Nanobody replacements against an outer membrane lipoprotein-sorting protein

The target is the outer membrane lipoprotein-sorting protein of Terrabacteria group bacterium ANGP1: MAAAAAMMVAVGLPGERAAAQVPSPDEIIARVSEASASISGIADAAFKLWIKKPVTERPNCVFSGTLRLDQGRQTLTVEERTAGTFCWAVNQYVVGRLFEASEPVGAFLSRFDLTVLGQKLVDDDRYYLVQGKARDPKNNPRGLIAWIDYDRGLVIDGTLQYGWGTIDAEQRYSLINGVWVLTEQVLHSAKFDATLDASYSNFRFASP

The starting nanobody, numbered sequentially along its chain, is: EVQLVESGGGLVQAGGSLRLSCVASGINMRRSRFAWYRQPPGNERDWVATIGRLETLEADSVKGRFTVSRDNAKNTLYLQMNSLEPEDTATYYCWDMSREIWGQGTLVTVSS

Backbone model:
């Protein structure tokens, strides 16, 4: 039978722990990139979007269709939408621009000079508040402020800063087949007094 | 018109306490995200605390001594400052992160 494993563990000095708990910006980007790579096992999902103004209780437009993931790039194909010229225009100029095929989240964060403003522990999970300034001042968004769940590598809450205004983002994740996947997203523009709610469901995992 | 007005600053001895208020007008504060910043004399603005929809966070230099909170019914953001030190002397600003609007600031002076 196997011999008992040696229980000798090197004892580190305790003072190093406090100084070393705040990750560098590069470590945050690496962690988020690692987590987003694990969701690349998802082939597609269903989505539904609601766009509404806060003063109304009904959405102005509803869209549904398929979200496809291909090597970390996300593509939404709208298959059904609220009829009419207004919602056609919203689909063309808002939904298309928000969800066009784009870079992985880690690559997106790499476009910013990041500063870790602080940390919070929630049940021993490490959360970091990160502020970013675009490295190229001509880029949009020009800045961001975001909460990062470092232990899971997830962006959970944030504000994207554009030349025309801001978008507040709230993101909820669920554990599905051992992977934390985005299941709900709320985007809010204070300038336009408008909200986009998104839900994602019926995830199909690609066979290894 | 959206405006943020800070108040509650003043002169206080080291070890003392102050409560700063930031009253917002022209907005619904419930879903907004806010921060407190401070600008020590001759220096750039430094982040002090953030209060979002779900969670608050205070800078390490003030953690345990300062607490940020809000009262949505009064459209008011608060910064409770305890155990004040001379290094806390600064003009304190509230900031609406969602609209990128700053208040006018309120001066806090901590004497030794």
């Amino acid at each position: 039978m196997a011999a008992a494993a040696a229980m000798m563990v090197a004892v580190g000095l305790p003072g190093e722990r406090a100084a070393a708990q705040v990750p560098s910006p590069d470590e945050i980007i690496a962690r988020v990139s690692e987590a987003s790579a694990s969701i690349s096992g998802i082939a597609d999902a269903a989505f539904k979007l609601w766009i509404k103004k806060p003063v109304t209780e009904r959405p102005n437009c509803v869209f549904s269709g398929t979200l496809r993931l291909d090597q970390g790039r996300q593509t939404l194909t709208v298959e059904e939408r609220t009829a009419g010229t207004f919602c056609w225009a919203v689909n063309q100029y808002v939904v298309g621009r928000l969800f066009e095929a784009s870079e992985p989240v880690g690559a997106f964060l790499s476009r910013f000079d990041l500063t870790v403003l602080g940390q919070k522990l929630v049940d021993d999970d490490r959360y970091y508040l990160v502020q970013g300034k675009a490295r190229d001042p001509k880029n949009n968004p020009r800045g961001l402020i975001a909460w990062i769940d470092y232990d899971r590598g997830l962006v959970i809450d944030g504000t994207l800063q554009y030349g025309w205004g801001t978008i507040d983002a709230e993101q909820r994740y669920s554990l599905i087949n051992g992977v934390w996947v985005l299941t709900e997203q709320v985007l809010h523009s204070a300038k336009f007094d408008a909200t986009l709610d998104a839900s994602y469901s019926n995830f199909r995992f690609a066979s290894p | 018109e959206v405006q943020l007005v800070e108040s509650g600053g003043g002169l206080v001895q080291a070890g003392g306490s102050l409560r700063l208020s930031c009253v917002a007008s022209g907005i619904n504060m419930r879903r907004s995200r806010f921060a407190w910043y401070r600008q020590p004399p001759g220096n750039e603005r430094d982040w002090v605390a953030t209060i979002g929809r779900l969670e608050t966070l205070e800078a390490d230099s003030v953690k345990g001594r300062f607490t940020v909170s809000r009262d949505n019914a009064k459209n008011t953001l608060y910064l409770q400052m305890n155990s004040l030190e001379p290094e806390d002397t600064a003009t304190y600003y509230c900031w609406d992160m969602s609209r990128e609007i700053w208040g006018q600031g309120t001066l806090v002076t901590v004497s030794s």

All structures and binding outcomes here are predicted by computer, and none is measured.

In which direction does R31M push predicted binding? Sharply downward, so the starting design remains the current lead. This CDR1 arginine only grazes target V186, and the mutant has no reliable docked position. So faint a contact does not explain the loss.

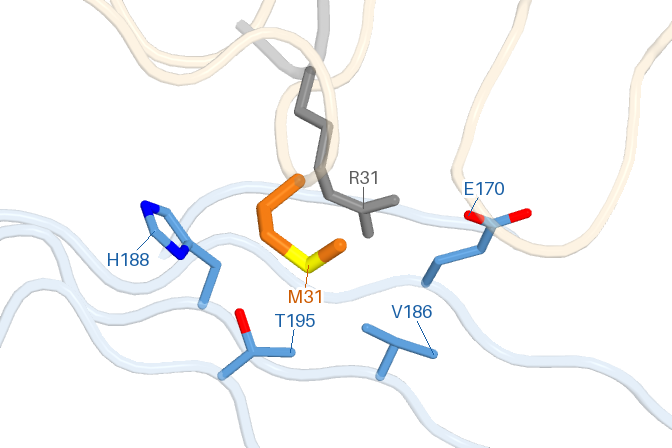
R31M near target V186 and H188, with the old side chain gray, the new one orange and target residues blue. These views use one predicted model apiece and draw its polar contacts as dashes; only those that persist from model to model count as bonds in the text.

Is predicted binding worse or better with R33W and L54R? Better, and this mutant becomes the current lead. In CDR1, R33 forms salt bridges with target D157 and D168, whereas W33 lies against target L129, I145 and W147, a hydrophobic patch suited to an aromatic ring. In CDR2, L54 has no steady partner, while R54 pairs with target D157. The binder also shifts position, and neither replacement can be credited alone.

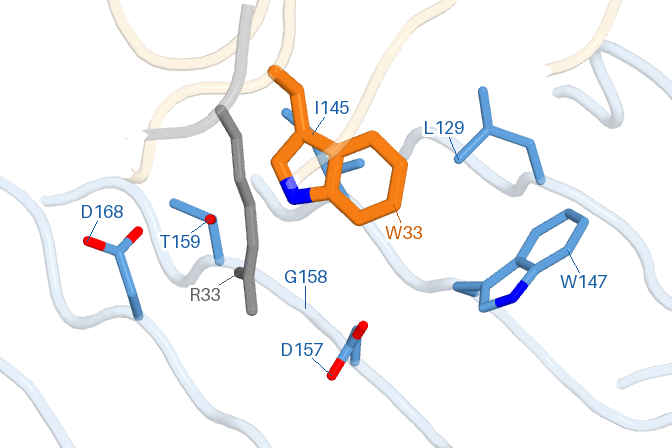
R33W with target L129, I145, W147, D157 and D168.

Should R31H be avoided? Not necessarily; it is predicted to be neutral, and the current lead stays. Histidine keeps the arginine's contact with target H188 and also touches target D168, suggesting that a full positive charge is unnecessary here.

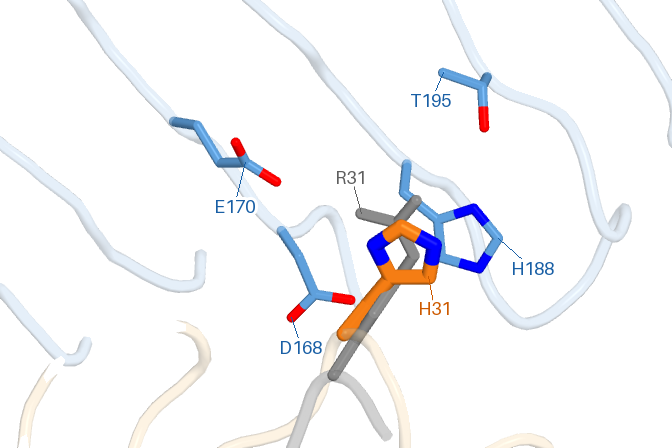
R31H with target D168 and H188.

Would you expect L57I and S98G to destabilise the complex? No, its modelled stability is about the same, and neither is kept. In CDR2, isoleucine rests on target G118 and W147 much as leucine does. In CDR3, glycine loses the backbone hydrogen bond from S98 to target Q161, apparently at little net cost.

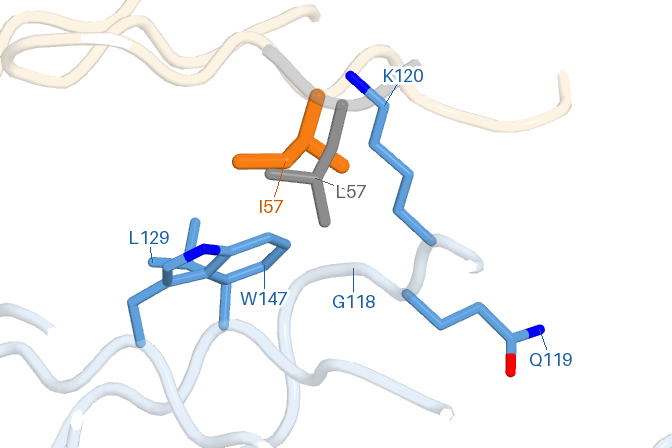
L57I with target G118, L129 and W147.

Which way do E55L and M97I move predicted binding? Upward, and both enter the current lead. In CDR2, position 55 gives up a salt bridge to target K120 and now packs against target Y127 as well as W147, aromatic neighbours that plausibly prefer leucine to a carboxylate. In CDR3, I97 stays on target I145 but lacks the methionine's backbone bond to Q161. Binder W33 gains contact with target G158, T159 and D168. The improvement belongs to the pair.

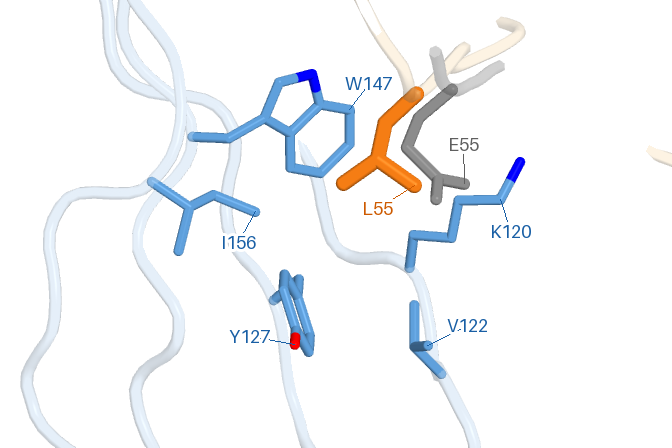
E55L with target K120, Y127 and W147.

Is binding modelled as worse or better with L57M and S98F? Much worse, and the current lead stands. Methionine covers much of the leucine's site, leaving target L117 and reaching Q119 and K120. Phenylalanine trades the serine's hydrogen bonds to target T166 and D168 for packing around target I145. The binder shifts and its W33 loses contacts, perhaps because the new ring needs too much room.

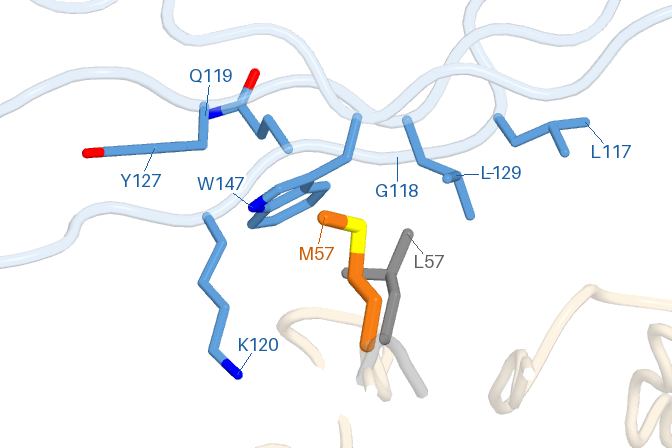
L57M with target L117, K120, L129 and W147.

Should the CDR2 pair T50D and T56I be avoided? Yes, predicted binding drops steeply, with no dependable model of the complex, and both are discarded. In the current lead, T50 touches target L129 and T56 hydrogen-bonds to target K120. A charge against leucine could be costly, as could losing the hydroxyl beside lysine.

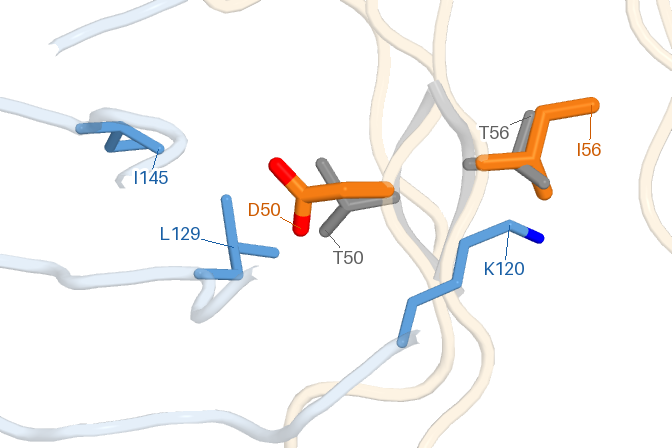
T50D and T56I with target K120, L129 and I145.

Would you expect R54S to destabilise the complex? No, computed stability hardly changes, and the current lead keeps its arginine. R54 forms salt bridges with target D157 and E170 and bonds to the backbone of target I156 and Q171, while serine makes no lasting contact. Exposure to water and repulsion from target R172 may offset what the arginine gains.

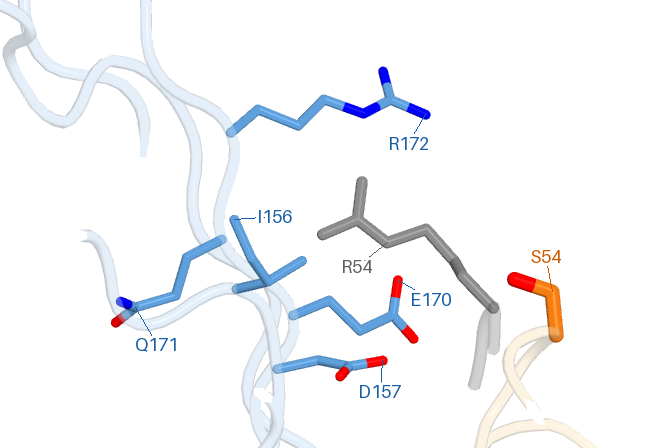
R54S with target D157, E170 and R172.

In which direction do R54P and I97V push predicted binding? Far downward, so neither is carried forward. Proline replaces the arginine's polar bonds with packing on target W147, I156 and D157, and the shorter valine still touches target I145. Since serine is tolerated at 54, the lost salt bridges are an unlikely explanation.

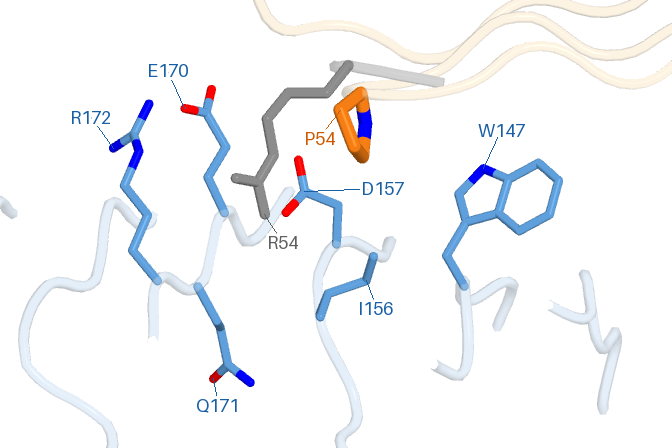
R54P with target W147, I156 and D157.

Is predicted binding worse or better with L57D and S98G? Far worse, with no convincing docked arrangement, and the current lead holds. L57 sits among target L117, G118, L129 and W147, a greasy setting for aspartate. Glycine at 98 is tolerated alongside I57 in an earlier lead, so suspicion falls mainly on the new charge.

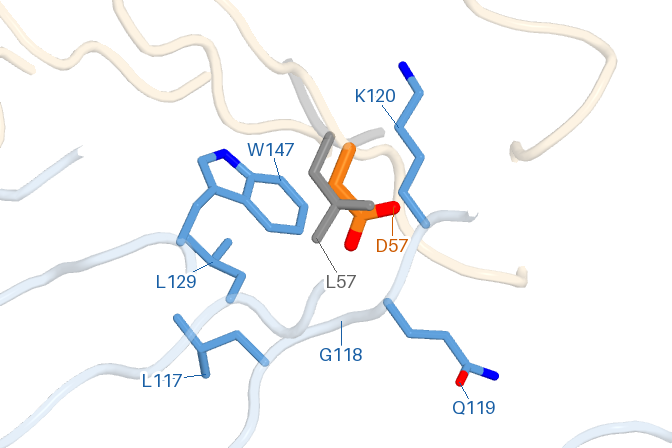
L57D with target L117, G118, L129 and W147.

Should R31I and T50W be avoided? As a pair, yes; predicted binding falls, and they are set aside. I31 keeps target H188 but loses the arginine's contact with T195. W50 extends beyond target L129 to L117 and I145, while binder I97 loses target I145 and binder W33 loses target T159 and D168. The large ring may be crowding its neighbours.

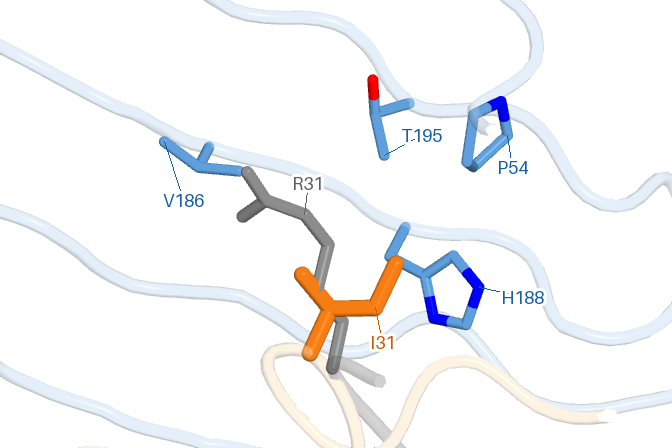
R31I with target V186, H188 and T195.

Would you expect R31H and R99K to destabilise the complex? No, predicted stability is roughly unchanged, as is the current lead. Histidine again holds target H188, though it misses T195. In CDR3, R99 rests on target A190 and lysine only brushes it, suggesting that this contact matters little.

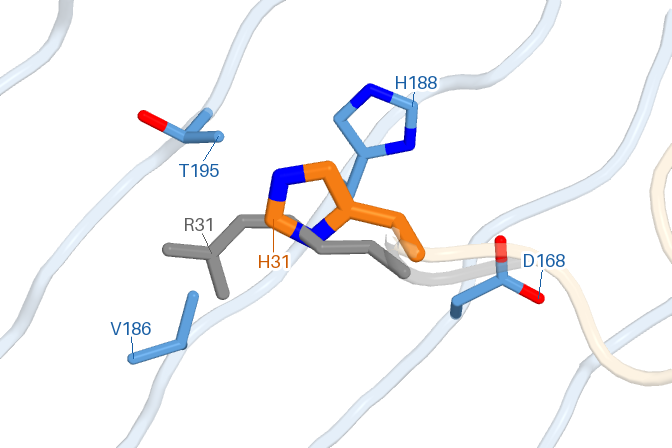
R31H with target H188 and T195.

Which way does L55G move predicted binding? Strongly downward, so leucine stays. Glycine loses target Y127 and scarcely reaches W147, and binder R54 loses its bonds to the target backbone. The leucine probably both covers the aromatic surface and steadies CDR2.

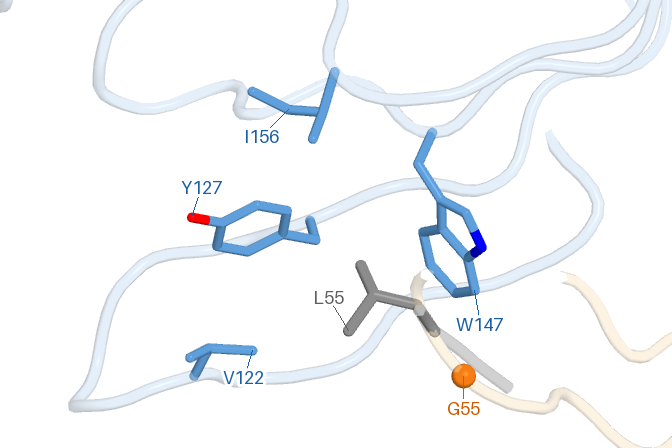
L55G with target Y127 and W147.

Is binding modelled as worse or better with I97L and S98R? Much worse; no trustworthy complex emerges, and both are dropped. In the current lead, I97 packs against target I145 and S98 bonds to target T166 and D168. Arginine may be too large despite the nearby acid, though the reshaped side chain at 97 could also contribute.

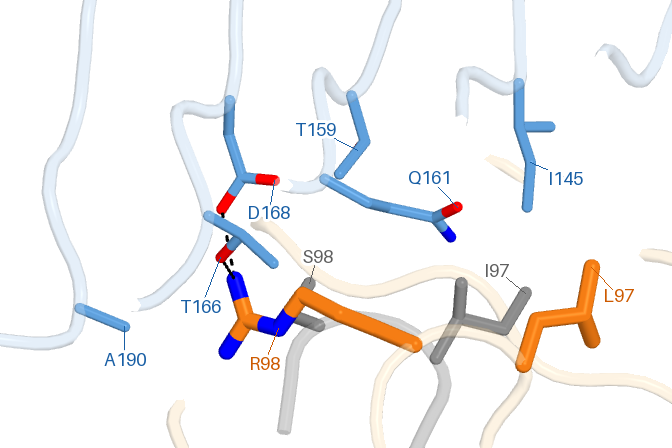
I97L and S98R with target I145, T166 and D168.

Should L57A and S98T be avoided? Together, yes; predicted binding declines, and the current lead is retained. Threonine preserves the serine's bonds to target T166 and D168. Alanine keeps only target W147, losing L117, G118 and L129, so an underfilled site at 57 is the likelier cause.

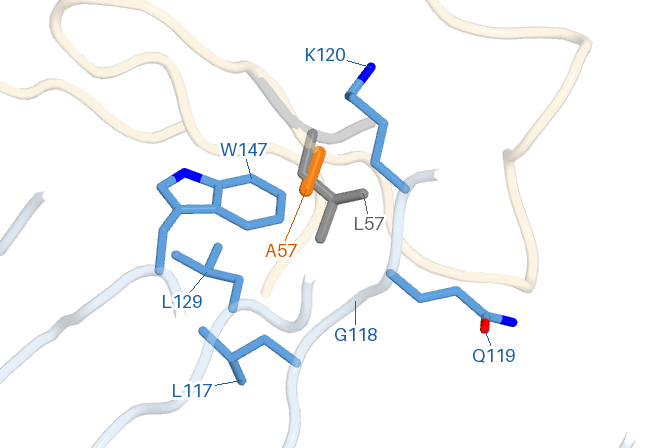
L57A with target L117, G118, L129 and W147.

Would you expect R54P alone to destabilise the complex? Yes, the complex is predicted to be less stable, and arginine stays. Proline again swaps polar bonds for packing on target W147, I156 and D157. Given the neutral serine, its rigid backbone may be the problem. The loss is smaller than with I97V included, suggesting that valine at 97 adds a cost.

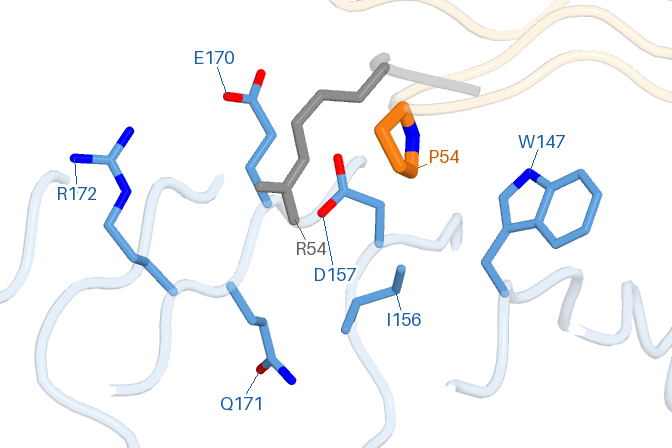
R54P with target W147, I156, D157 and E170.

In which direction does T56D push predicted binding? Upward, and this mutant becomes the current lead. Aspartate keeps the threonine's backbone hydrogen bond to target K120 and turns the side-chain bond into a salt bridge, a charge match that probably explains the gain. Binder framework residue W47 also picks up target L117.

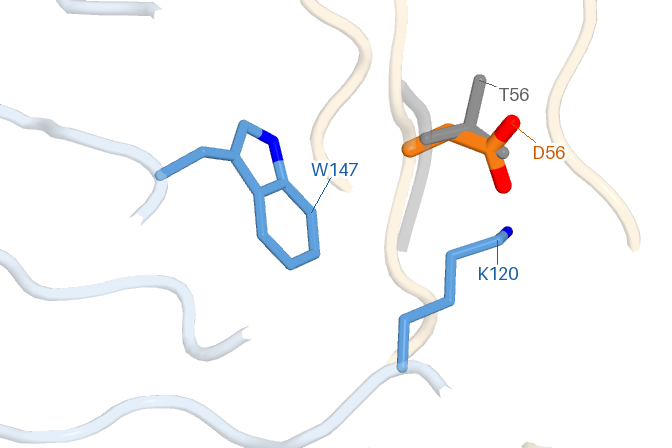
T56D with target K120 and W147.

The best design overall carries R33W, L54R, E55L, T56D and M97I, and is predicted to bind far better than the start, with a confidently modelled interface: EVQLVESGGGLVQAGGSLRLSCVASGINMRRSWFAWYRQPPGNERDWVATIGRRLDLEADSVKGRFTVSRDNAKNTLYLQMNSLEPEDTATYYCWDISREIWGQGTLVTVSS

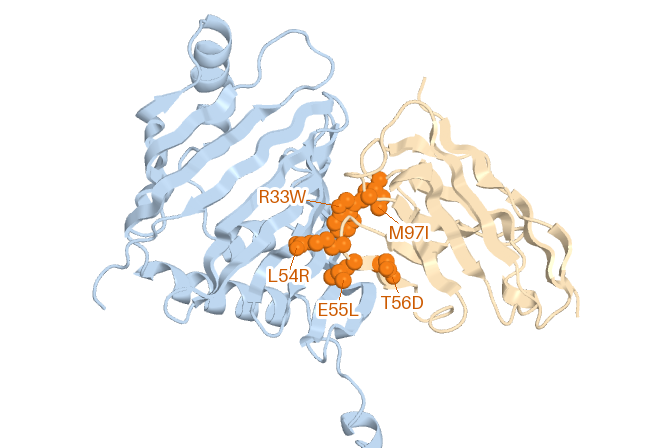
The whole final complex, with the target pale blue, the binder pale orange and side chains that differ from the start as orange spheres.

The predictions favor a binder that covers the hydrophobic face of the target's strands, around L117, Y127, L129, I145 and W147. On the binder, that means tryptophan at 33, leucine at 55, leucine or isoleucine at 57 and isoleucine at 97, although the choices at 33 and 97 appear only in combined replacements. At the edges, they favor aspartate at binder 56 facing target K120, and a small residue such as serine at binder 98 beside target T166 and D168. Binder R53 and E100 supply salt bridges to target E170 and R142, but their importance is untested.

There is latitude at binder 31 (arginine or histidine), 54 (arginine or serine) and 99 (arginine or lysine). The predictions argue against proline at 54, glycine at 55 and, in the starting design, methionine at 31. Less certainly, because the evidence comes from pairs, they disfavor aspartate at 50 or 57, alanine at 57, valine at 97 and bulky side chains at 50 or 98.